The target is a MAG6450 family protein from Lactobacillaceae, possibly a single domain of it. Its site is a helical surface bordered by strands and loops, with nonpolar side chains among polar and charged ones. Every structure and every effect on binding described here is computed, not measured.

Target sequence: MSHKSLKKLTDKDQAPTTGIVSKLTDKDHSSVKFKLSIEGTLDSSYGFKNLRTTDAKAFSQFLIKTVGRELTITQAEDLFLRTDGPHGPKNEEEFYGETRKMMHFDNGSRDFRIHGYYNDDSYFVICRIDPHHKFKY

The first working design is an 85-residue minibinder: MSEDEEFVEAIREIERVLARLLPPDEYGRTVLEIIRSFFAMKAYKEALFVVAEIAREALERAEPSDEEIKEELREALRRYEEKIS

Co-folded model of the target and the binder:
């Protein structure tokens, strides 16, 4: 299977570094499974207490379509990562004491969004559940 | 019994049967972590909504050989649905 076009897009989005003693970042996540964690209180207005019954279905669909399908990180990003607009892979926000590179995923539906970042163990840390695409950039 | 205690009881009932149906893989572990995180945030009603949806999905995906466990899960879901009607 060829991934040259996908790797090309990923390579274009890599941030510039000092270049000499960069993290030898292995951008090929084709062997690392997509997995989730919760590390703290979710962003205000986008937390668990804001979920209605239809939102719970959308959230559970995200879980089953990613972790439940045993997708790799590359596969989950190919299917569900939002790369349009100003909040692509280089979007940065403060969460849990550090500046995080925020990723926005959908669940294959038009409205649902879930936001987070990858931690050092390659878990996607959930920071917002936005079932109706109301978060403003 | 308080409303929160009723939600927690319903979640535990569904979770006990669901754990026997789900394989001990990354999805099963993620489901448990999600439930614990909802509890930490005291989002019991919302946890029940999510757990019920996960259980319905598990029933759709379960092997035919698991029919006894599937029927136990259906019954737990029926009791939940009756309580919220």
């Amino acid at each position: 299977m060829s991934h040259k076009s996908l790797k090309k897009l990923t390579d274009k989005d890599q941030a510039p570094t000092t270049g000499i003693v960069s993290k030898l970042t292995d951008k090929d996540h084709s062997s690392v499974k997509f997995k989730l964690s919760i590390e703290g209180t979710l962003d205000s207005s986008y937390g668990f207490k804001n979920l209605r019954t239809t939102d719970a279905k959308a959230f559970s669909q995200f879980l089953i379509k990613t972790v439940g399908r045993e997708l790799t990180i590359t596969q989950a990003e190919d299917l569900f990562l939002r790369t349009d607009g100003p909040h692509g892979p280089k979007n940065e926000e403060e969460f849990y004491g550090e500046t995080r590179k925020m990723m926005h995923f959908d669940n294959g539906s038009r409205d649902f969004r879930i936001h987070g970042y990858y931690n050092d163990d390659s878990y996607f840390v959930i920071c917002r559940i936005d079932p109706h695409h109301k978060f403003k950039y | 019994m308080s409303e929160d205690e009723e939600f927690v009881e319903a979640i535990r009932e569904i979770e006990r049967v669901l754990a026997r149906l789900l394989p001990p893989d990354e999805y099963g572990r993620t489901v448990l972590e999600i439930i614990r995180s909802f509890f930490a945030m005291k989002a019991y009603k919302e946890a029940l909504f999510v757990v019920a949806e996960i259980a319905r999905e598990a029933l759709e995906r379960a092997e035919p050989s698991d029919e006894e466990i599937k029927e136990e899960l259906r019954e737990a879901l029926r009791r939940y649905e009756e309580k919220i009607s």

Edits always refer to the binder, whose second and third helices face the site. Target residues are marked as such.

Binder S37 rests against target I38 and F48, and M41 against target T41 and F48. Do S37D and M41E make the predicted association less stable? Yes, far less. The mutant has no reliable placement on the target. Two new carboxylates near nonpolar surface may be costly, though either edit could be responsible.

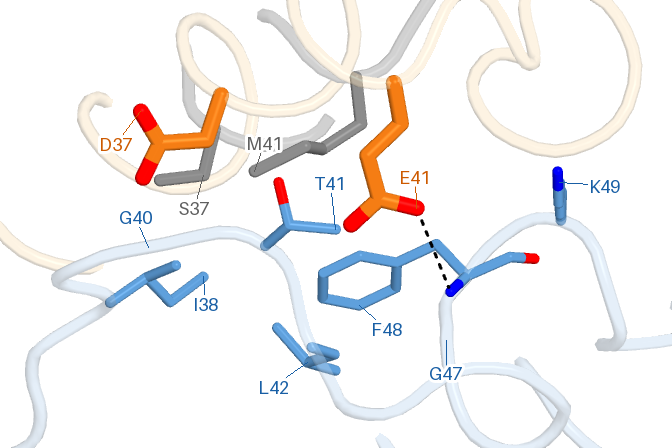
S37D and M41E near target I38, T41 and F48, with old side chains gray, new ones orange and target residues blue. Only one of the repeated predictions is pictured each time, with dashes for its possible hydrogen bonds; the discussion ignores those that don't recur across predictions.

Binder E46 lies against target F48, K49 and L51, and R61 against target I64. Would the E46L, R61D mutant be a stronger or a weaker candidate? Much weaker, the prediction suggests. No dependable pose emerges, so contacts cannot show whether losing a polar group at 46 or reversing the charge at 61 matters more.

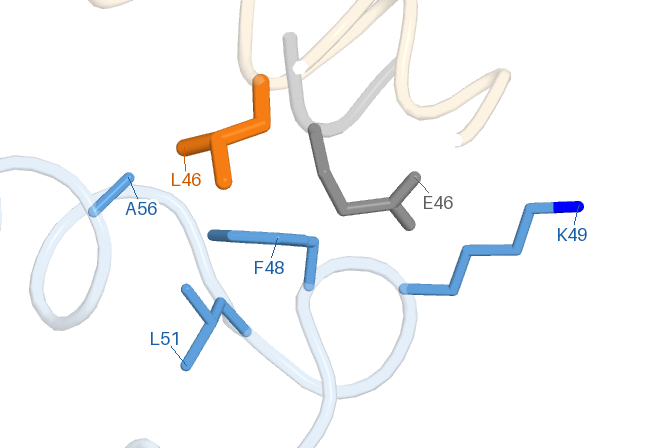
E46L near target F48, K49 and L51.

Binder E26 touches target K35 and V67, while V50 touches target A56 and F59. Do E26W and V50I, with S37V and R61Y, disrupt the modelled association? Yes, severely. The binder sits differently: V37 meets target L63, I50 meets target I38 and F48, and neither new aromatic finds a lasting partner. Added hydrophobic bulk apparently does not suffice to hold the original fit.

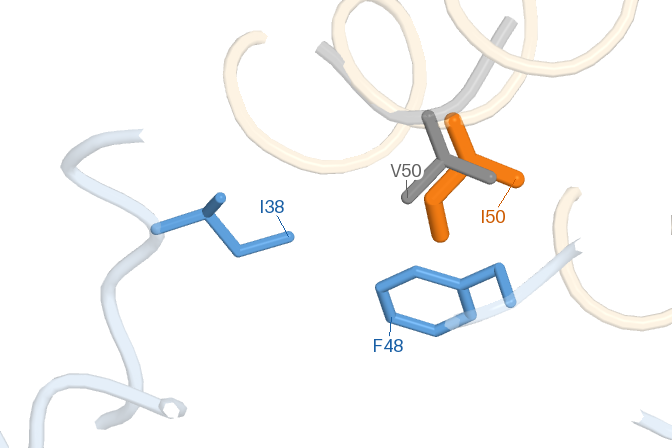
V50I near target I38 and F48, with the old binder overlaid on the new pose.

Binder F38 nestles against target F48, L51 and F59, while K42 grazes target K49. Might F38Y with K42D make a weaker predicted binder? Yes, much weaker, and its position is uncertain. Tyrosine's hydroxyl may suit this oily patch poorly, though the charge reversal is not tested separately.

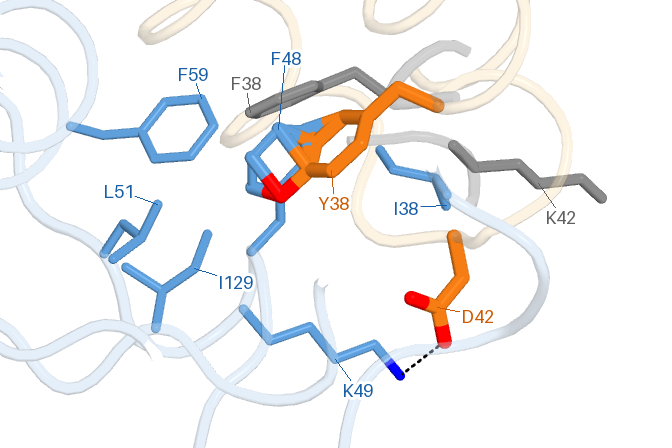
F38Y and K42D near target F48, K49, L51 and F59.

Binder D25 sits near the like-charged target E70, and I34 leans on target F59. Where does the D25E, I34K mutant stand against the working design in predicted binding? Far behind, without a trustworthy pose. Position 25 stays acidic, and lysine would bring a charge to a hydrophobic contact, a plausible source of trouble.

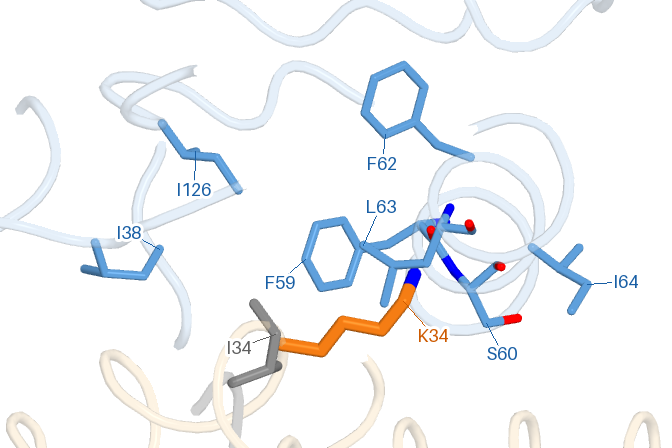
I34K near target I38, F59 and L63, overlaid on the earlier pose.

Binder Y27 spans target L63, I64, V67 and G68, and F38 covers the patch around target F48. Do Y27D and F38G make the modelled complex less stable? Yes, by a wide margin. No convincing arrangement is found, probably because two broad aromatic contacts go at once. Glycine can also loosen a helix.

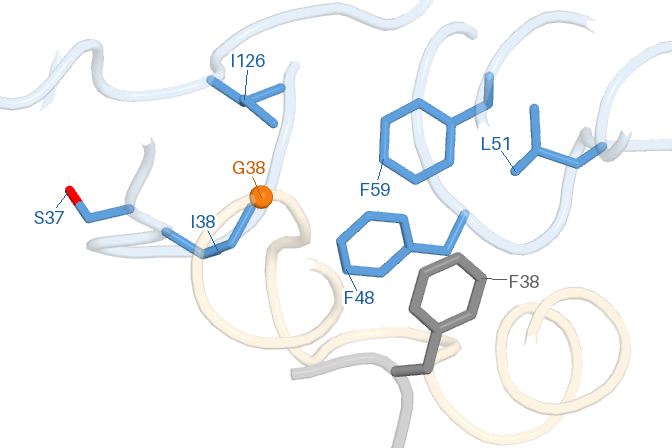
F38G near target F48, L51 and F59, overlaid on the earlier pose.

Binder E33 touches target S37 and hydrogen-bonds to the backbone of target I38, while D25 faces target E70 and I34 meets target F59. Is the D25N, E33D, I34L mutant a stronger or a weaker candidate? Stronger, by prediction, and it becomes the working design. Neutral N25 only brushes target E70, and L34 reaches target F48 as well as F59. Less repulsion and wider packing may outweigh two losses: D33 has no lasting contact, and binder F38 leaves target F59.

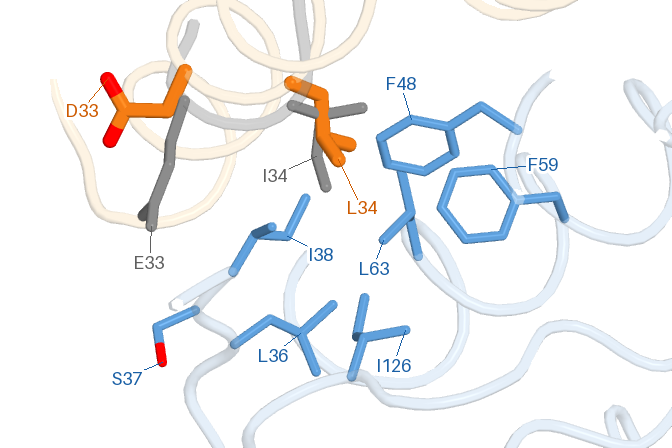
I34L and E33D near target S37, I38, F48 and F59.

Binder Y27 lies across the surface around target I64, L34 touches target F48 and F59, and I84 grazes target T53. Do Y27V, L34F and I84V disrupt the predicted association? Yes, badly, leaving no credible pose. Valine may cover too little of the tyrosine's surface, or phenylalanine may crowd position 34.

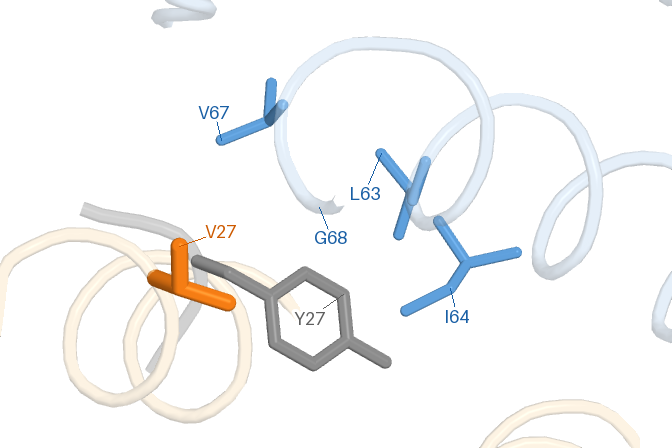
Y27V near target L63, I64, V67 and G68, overlaid on the earlier pose.

Binder F49 rests on target R52 and T53, R61 on target I64, and L34 on target F48 and F59. Could L34I, F49R and R61Y weaken predicted binding? Yes, greatly. I34 contacts target I38, F59 and L63, Y61 stays on target I64, and R49 hydrogen-bonds to the backbone of target L51. Binder F38 and E46 both lose their packing on that leucine, which the new bond may not repay.

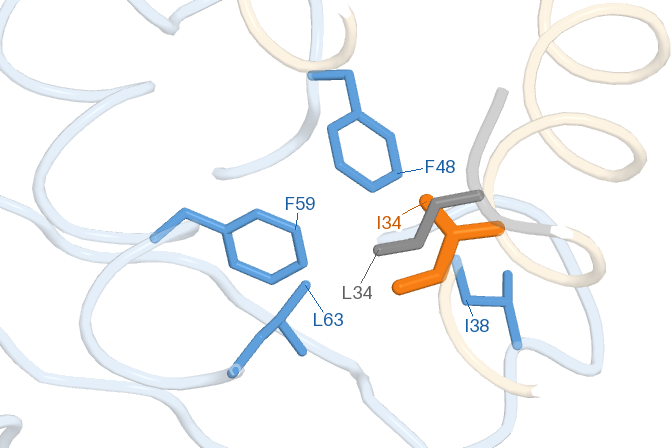
L34I near target I38, F48, F59 and L63.

Binder M41 touches target T41 and F48, and E53 touches target K57. Where do M41E and E53P put predicted binding? Ahead of the working design, so both are carried forward. E41 keeps its contact with target F48 and hydrogen-bonds to the backbones of target L42 and F48, while P53 meets target K57 and S60. Binder F38 regains target F59, although E57 loses its bonds to target S60 and Q61. Backbone NH groups can satisfy a carboxylate, which probably explains why glutamate fits here. It also suggests that S37D was the difficulty in the first mutant.

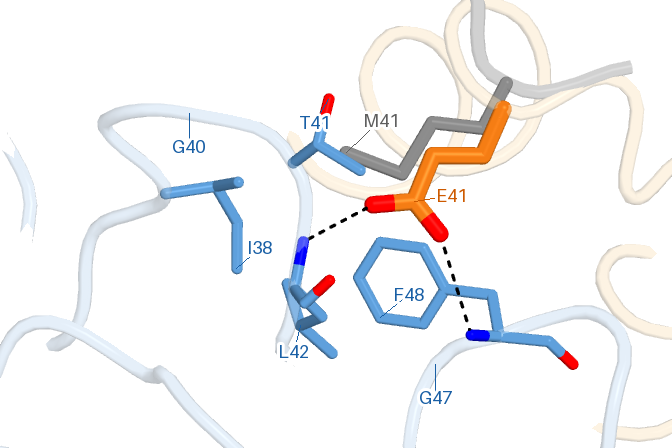
M41E near target T41, L42, G47 and F48.

Binder S37 sits by target I38 and F48, E41 grips the target backbone, P53 touches target K57 and S60, and R61 has no regular partner. Do S37Y, E41Q, P53E and R61M make the computed association less stable? Yes, far less. Y37 adds a bond to the backbone of target G40, and M61 reaches target I64. But Q41 makes neither of glutamate's backbone bonds, and binder F38 loses target L51 and F59. These central losses seem to outweigh the gains.

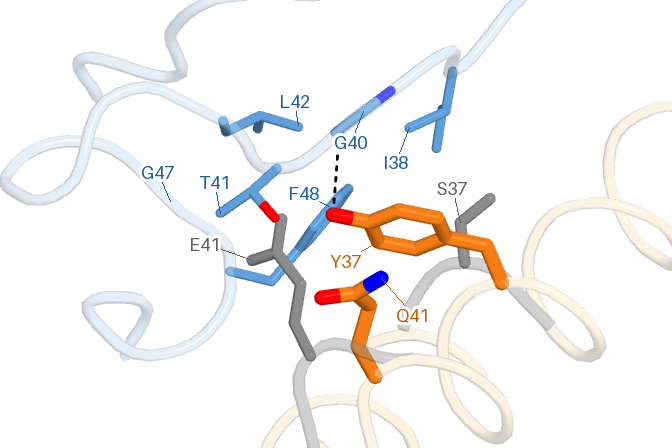
S37Y and E41Q near target I38, G40, L42 and F48.

Binder E46 contacts target F48, K49 and L51, and V50 contacts target A56, F59 and S60. S37 lies against target I38 and F48, and K42 skims target K49. Would S37A, K42L, E46D and V50I give a stronger or a weaker candidate? Much weaker, in the prediction. L42 gains packing, but A37 makes only glancing contact, D46 disengages and I50 moves to target F48 and L51. Binder E41 also loses its backbone bonds. Shorter side chains at 37 and 46 may leave this region poorly supported.

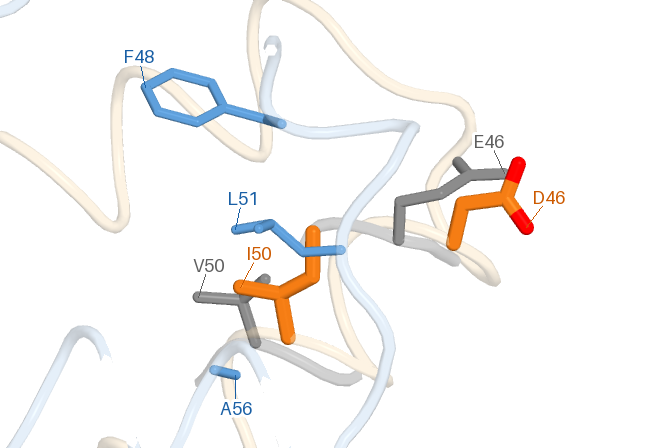
V50I and E46D near target F48, L51 and A56, with the old binder overlaid on the new pose.

Binder F49 rests on target T53, P53 on target K57 and S60, and S37 on target I38 and F48. Do S37D, F49G and P53E disrupt the modelled association? Yes, severely, and the pose cannot be trusted. Aspartate beside nonpolar residues is again a suspect, as is replacing a ring with flexible glycine.

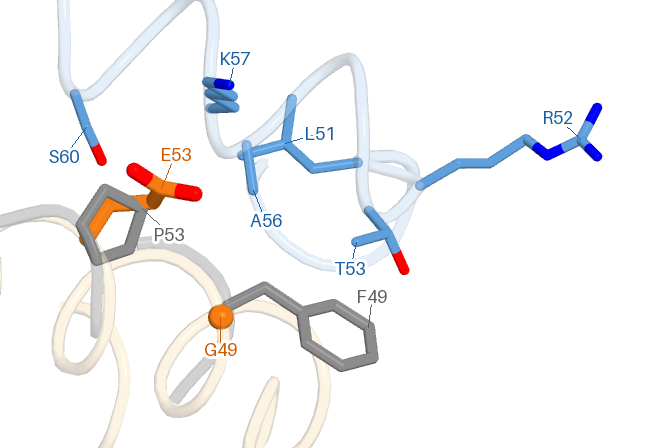
P53E and F49G near target T53, K57 and S60, overlaid on the earlier pose.

Binder L34 touches target I38, F59 and L63, and E46 touches target F48, K49 and L51. V50 lies on target A56 and F59, and P53 on target K57 and S60. Might L34I, E46Q, V50F and P53E make a weaker predicted binder? No, a stronger one, which becomes the working design. F50 spreads over target F59, S60 and L63, and I34 keeps target F59 and L63. Q46 hydrogen-bonds to the backbones of target K49 and L51, and E53 bonds to target Q61. The ring plausibly fills space that valine leaves open, while glutamine's amide can both donate and accept bonds. No single edit can take the credit.

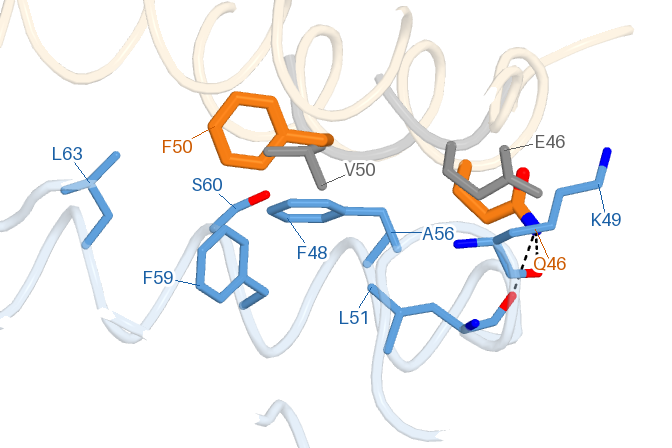
V50F and E46Q near target K49, L51, F59, S60 and L63.

Binder Y27 and F50 both contact target L63, F49 touches target T53 and K57, and E41 bonds to the backbones of target F48 and K49. Where does the Y27E, E41Q, F49R, F50V mutant stand in predicted binding? Far behind the working design. It adopts another pose, with E27 disengaged, Q41 on target L63 and I64, and R49 and V50 on target I38. Removing three rings and the glutamate at 41 probably leaves too little to hold the original orientation.

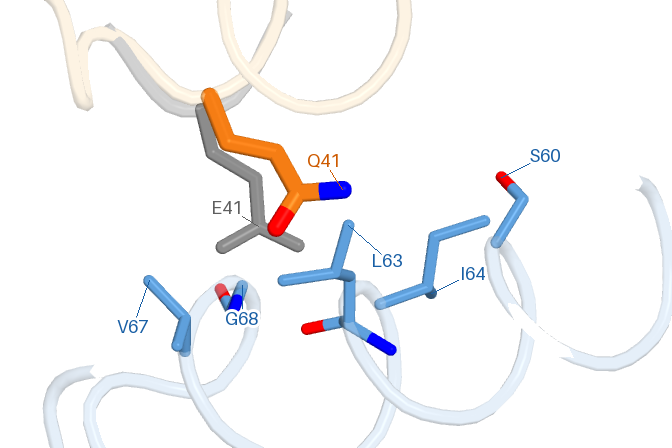
E41Q near target L63 and I64, with the old binder overlaid on the new pose.

Binder E41 lies on target G47 and F48 while bonding to the nearby backbone, and A43 touches target F48 and K49. Do E41Y and A43I make the predicted association less stable? Yes, much less. I43 keeps alanine's partners, but Y41 trades glutamate's bonds for one to the backbone of target T41. Binder S37 loses target F48, and F38 loses target F59. The extra bulk may wedge this region apart.

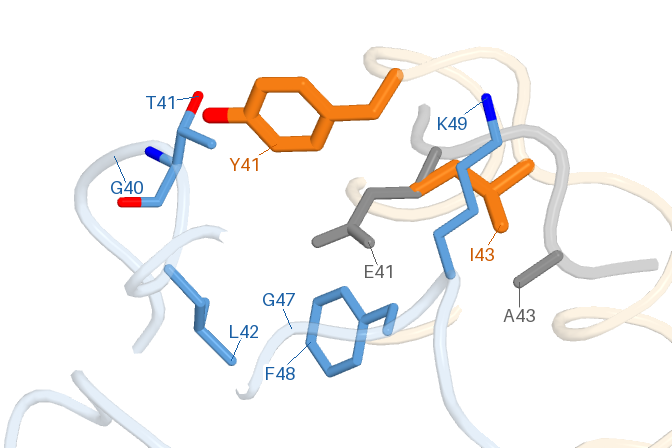
E41Y and A43I near target T41, F48 and K49.

Binder E26 touches target K35 and V67, Q46 bonds to the target backbone, E53 bonds to target Q61, and E57 touches target I64. Is the E26K, Q46E, E53M, E57Q mutant a stronger or a weaker candidate? Far weaker, as modelled. The binder shifts, leaving K26 unpartnered, E46 on target S60, and M53 and Q57 at target L36. Repulsion from target K35 and lost hydrogen bonds may contribute, although earlier working designs tolerate glutamate at 46.

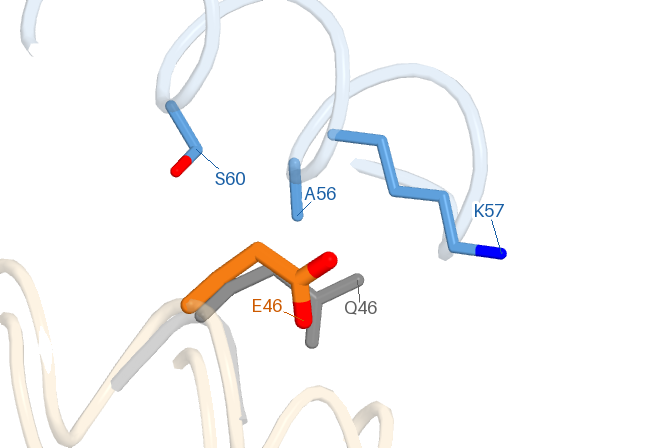
Q46E near target A56, K57 and S60, with the old binder overlaid on the new pose.

Binder S37 and E41 both touch target F48, E57 touches target I64, and R61 bonds to the backbones of target I64 and G68. Do S37M, E41I, E57L and R61N disrupt the predicted association? Yes, severely. The pose moves, with M37 on target I38, L57 on target S60 and I64, and I41 and N61 out of regular contact. Nonpolar packing apparently fails to replace the backbone bonds at both ends of the interface.

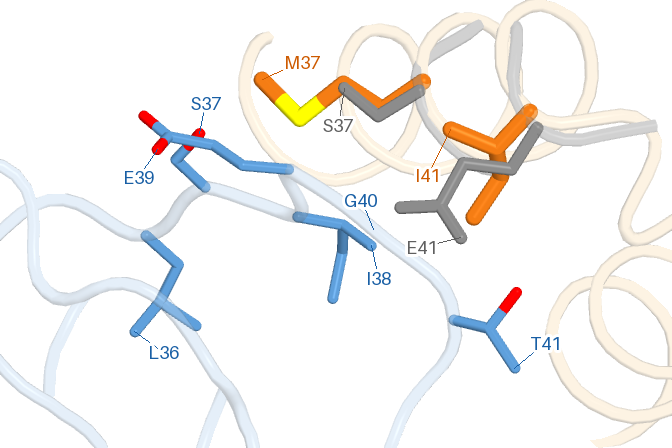
E41I and S37M near target I38, G40 and T41, with the old binder overlaid on the new pose.

The best design overall is the working design carrying D25N, E33D, M41E, E46Q and V50F, with positions 34 and 53 back at their starting residues. It is predicted to bind far better than the start, with a confidently modelled interface.

Final sequence: MSEDEEFVEAIREIERVLARLLPPNEYGRTVLDIIRSFFAEKAYKQALFFVAEIAREALERAEPSDEEIKEELREALRRYEEKIS

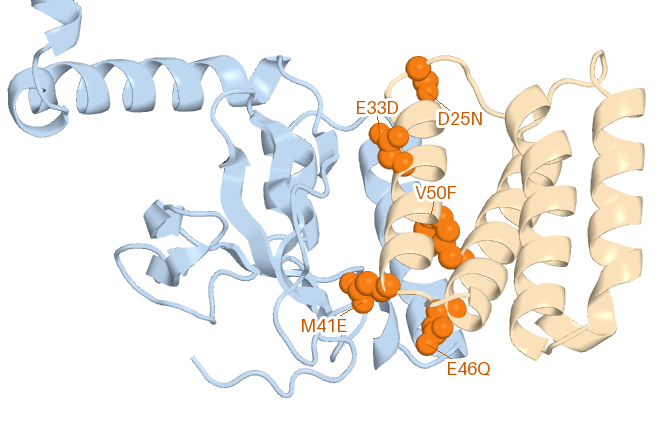
The final complex, with the target pale blue, the binder pale orange and side chains that differ from the start as orange spheres.

For this target, the predictions favor a hydrophobic center flanked by hydrogen bonds to its backbone. Binder Y27, F38 and F50 supply rings for the surface formed by target F48, L51, F59, L63, I64 and V67. Isoleucine or leucine suits position 34, and F49 covers target T53. At one end, binder E41 and Q46 engage the target backbone at F48, K49 and L51, with small S37 and A43 alongside. Toward the other, binder E53 bonds to target Q61, R61 reaches the backbones of target I64 and G68, and neutral N25 avoids a like charge near target E70.

The predictions discourage charge at 34 or 37, loss of the rings at 27, 38 or 49, and replacing E41 with glutamine, tyrosine or isoleucine. They also disfavor added bulk that displaces the central packing. Because every mutant combines edits, these preferences for individual positions remain inferences.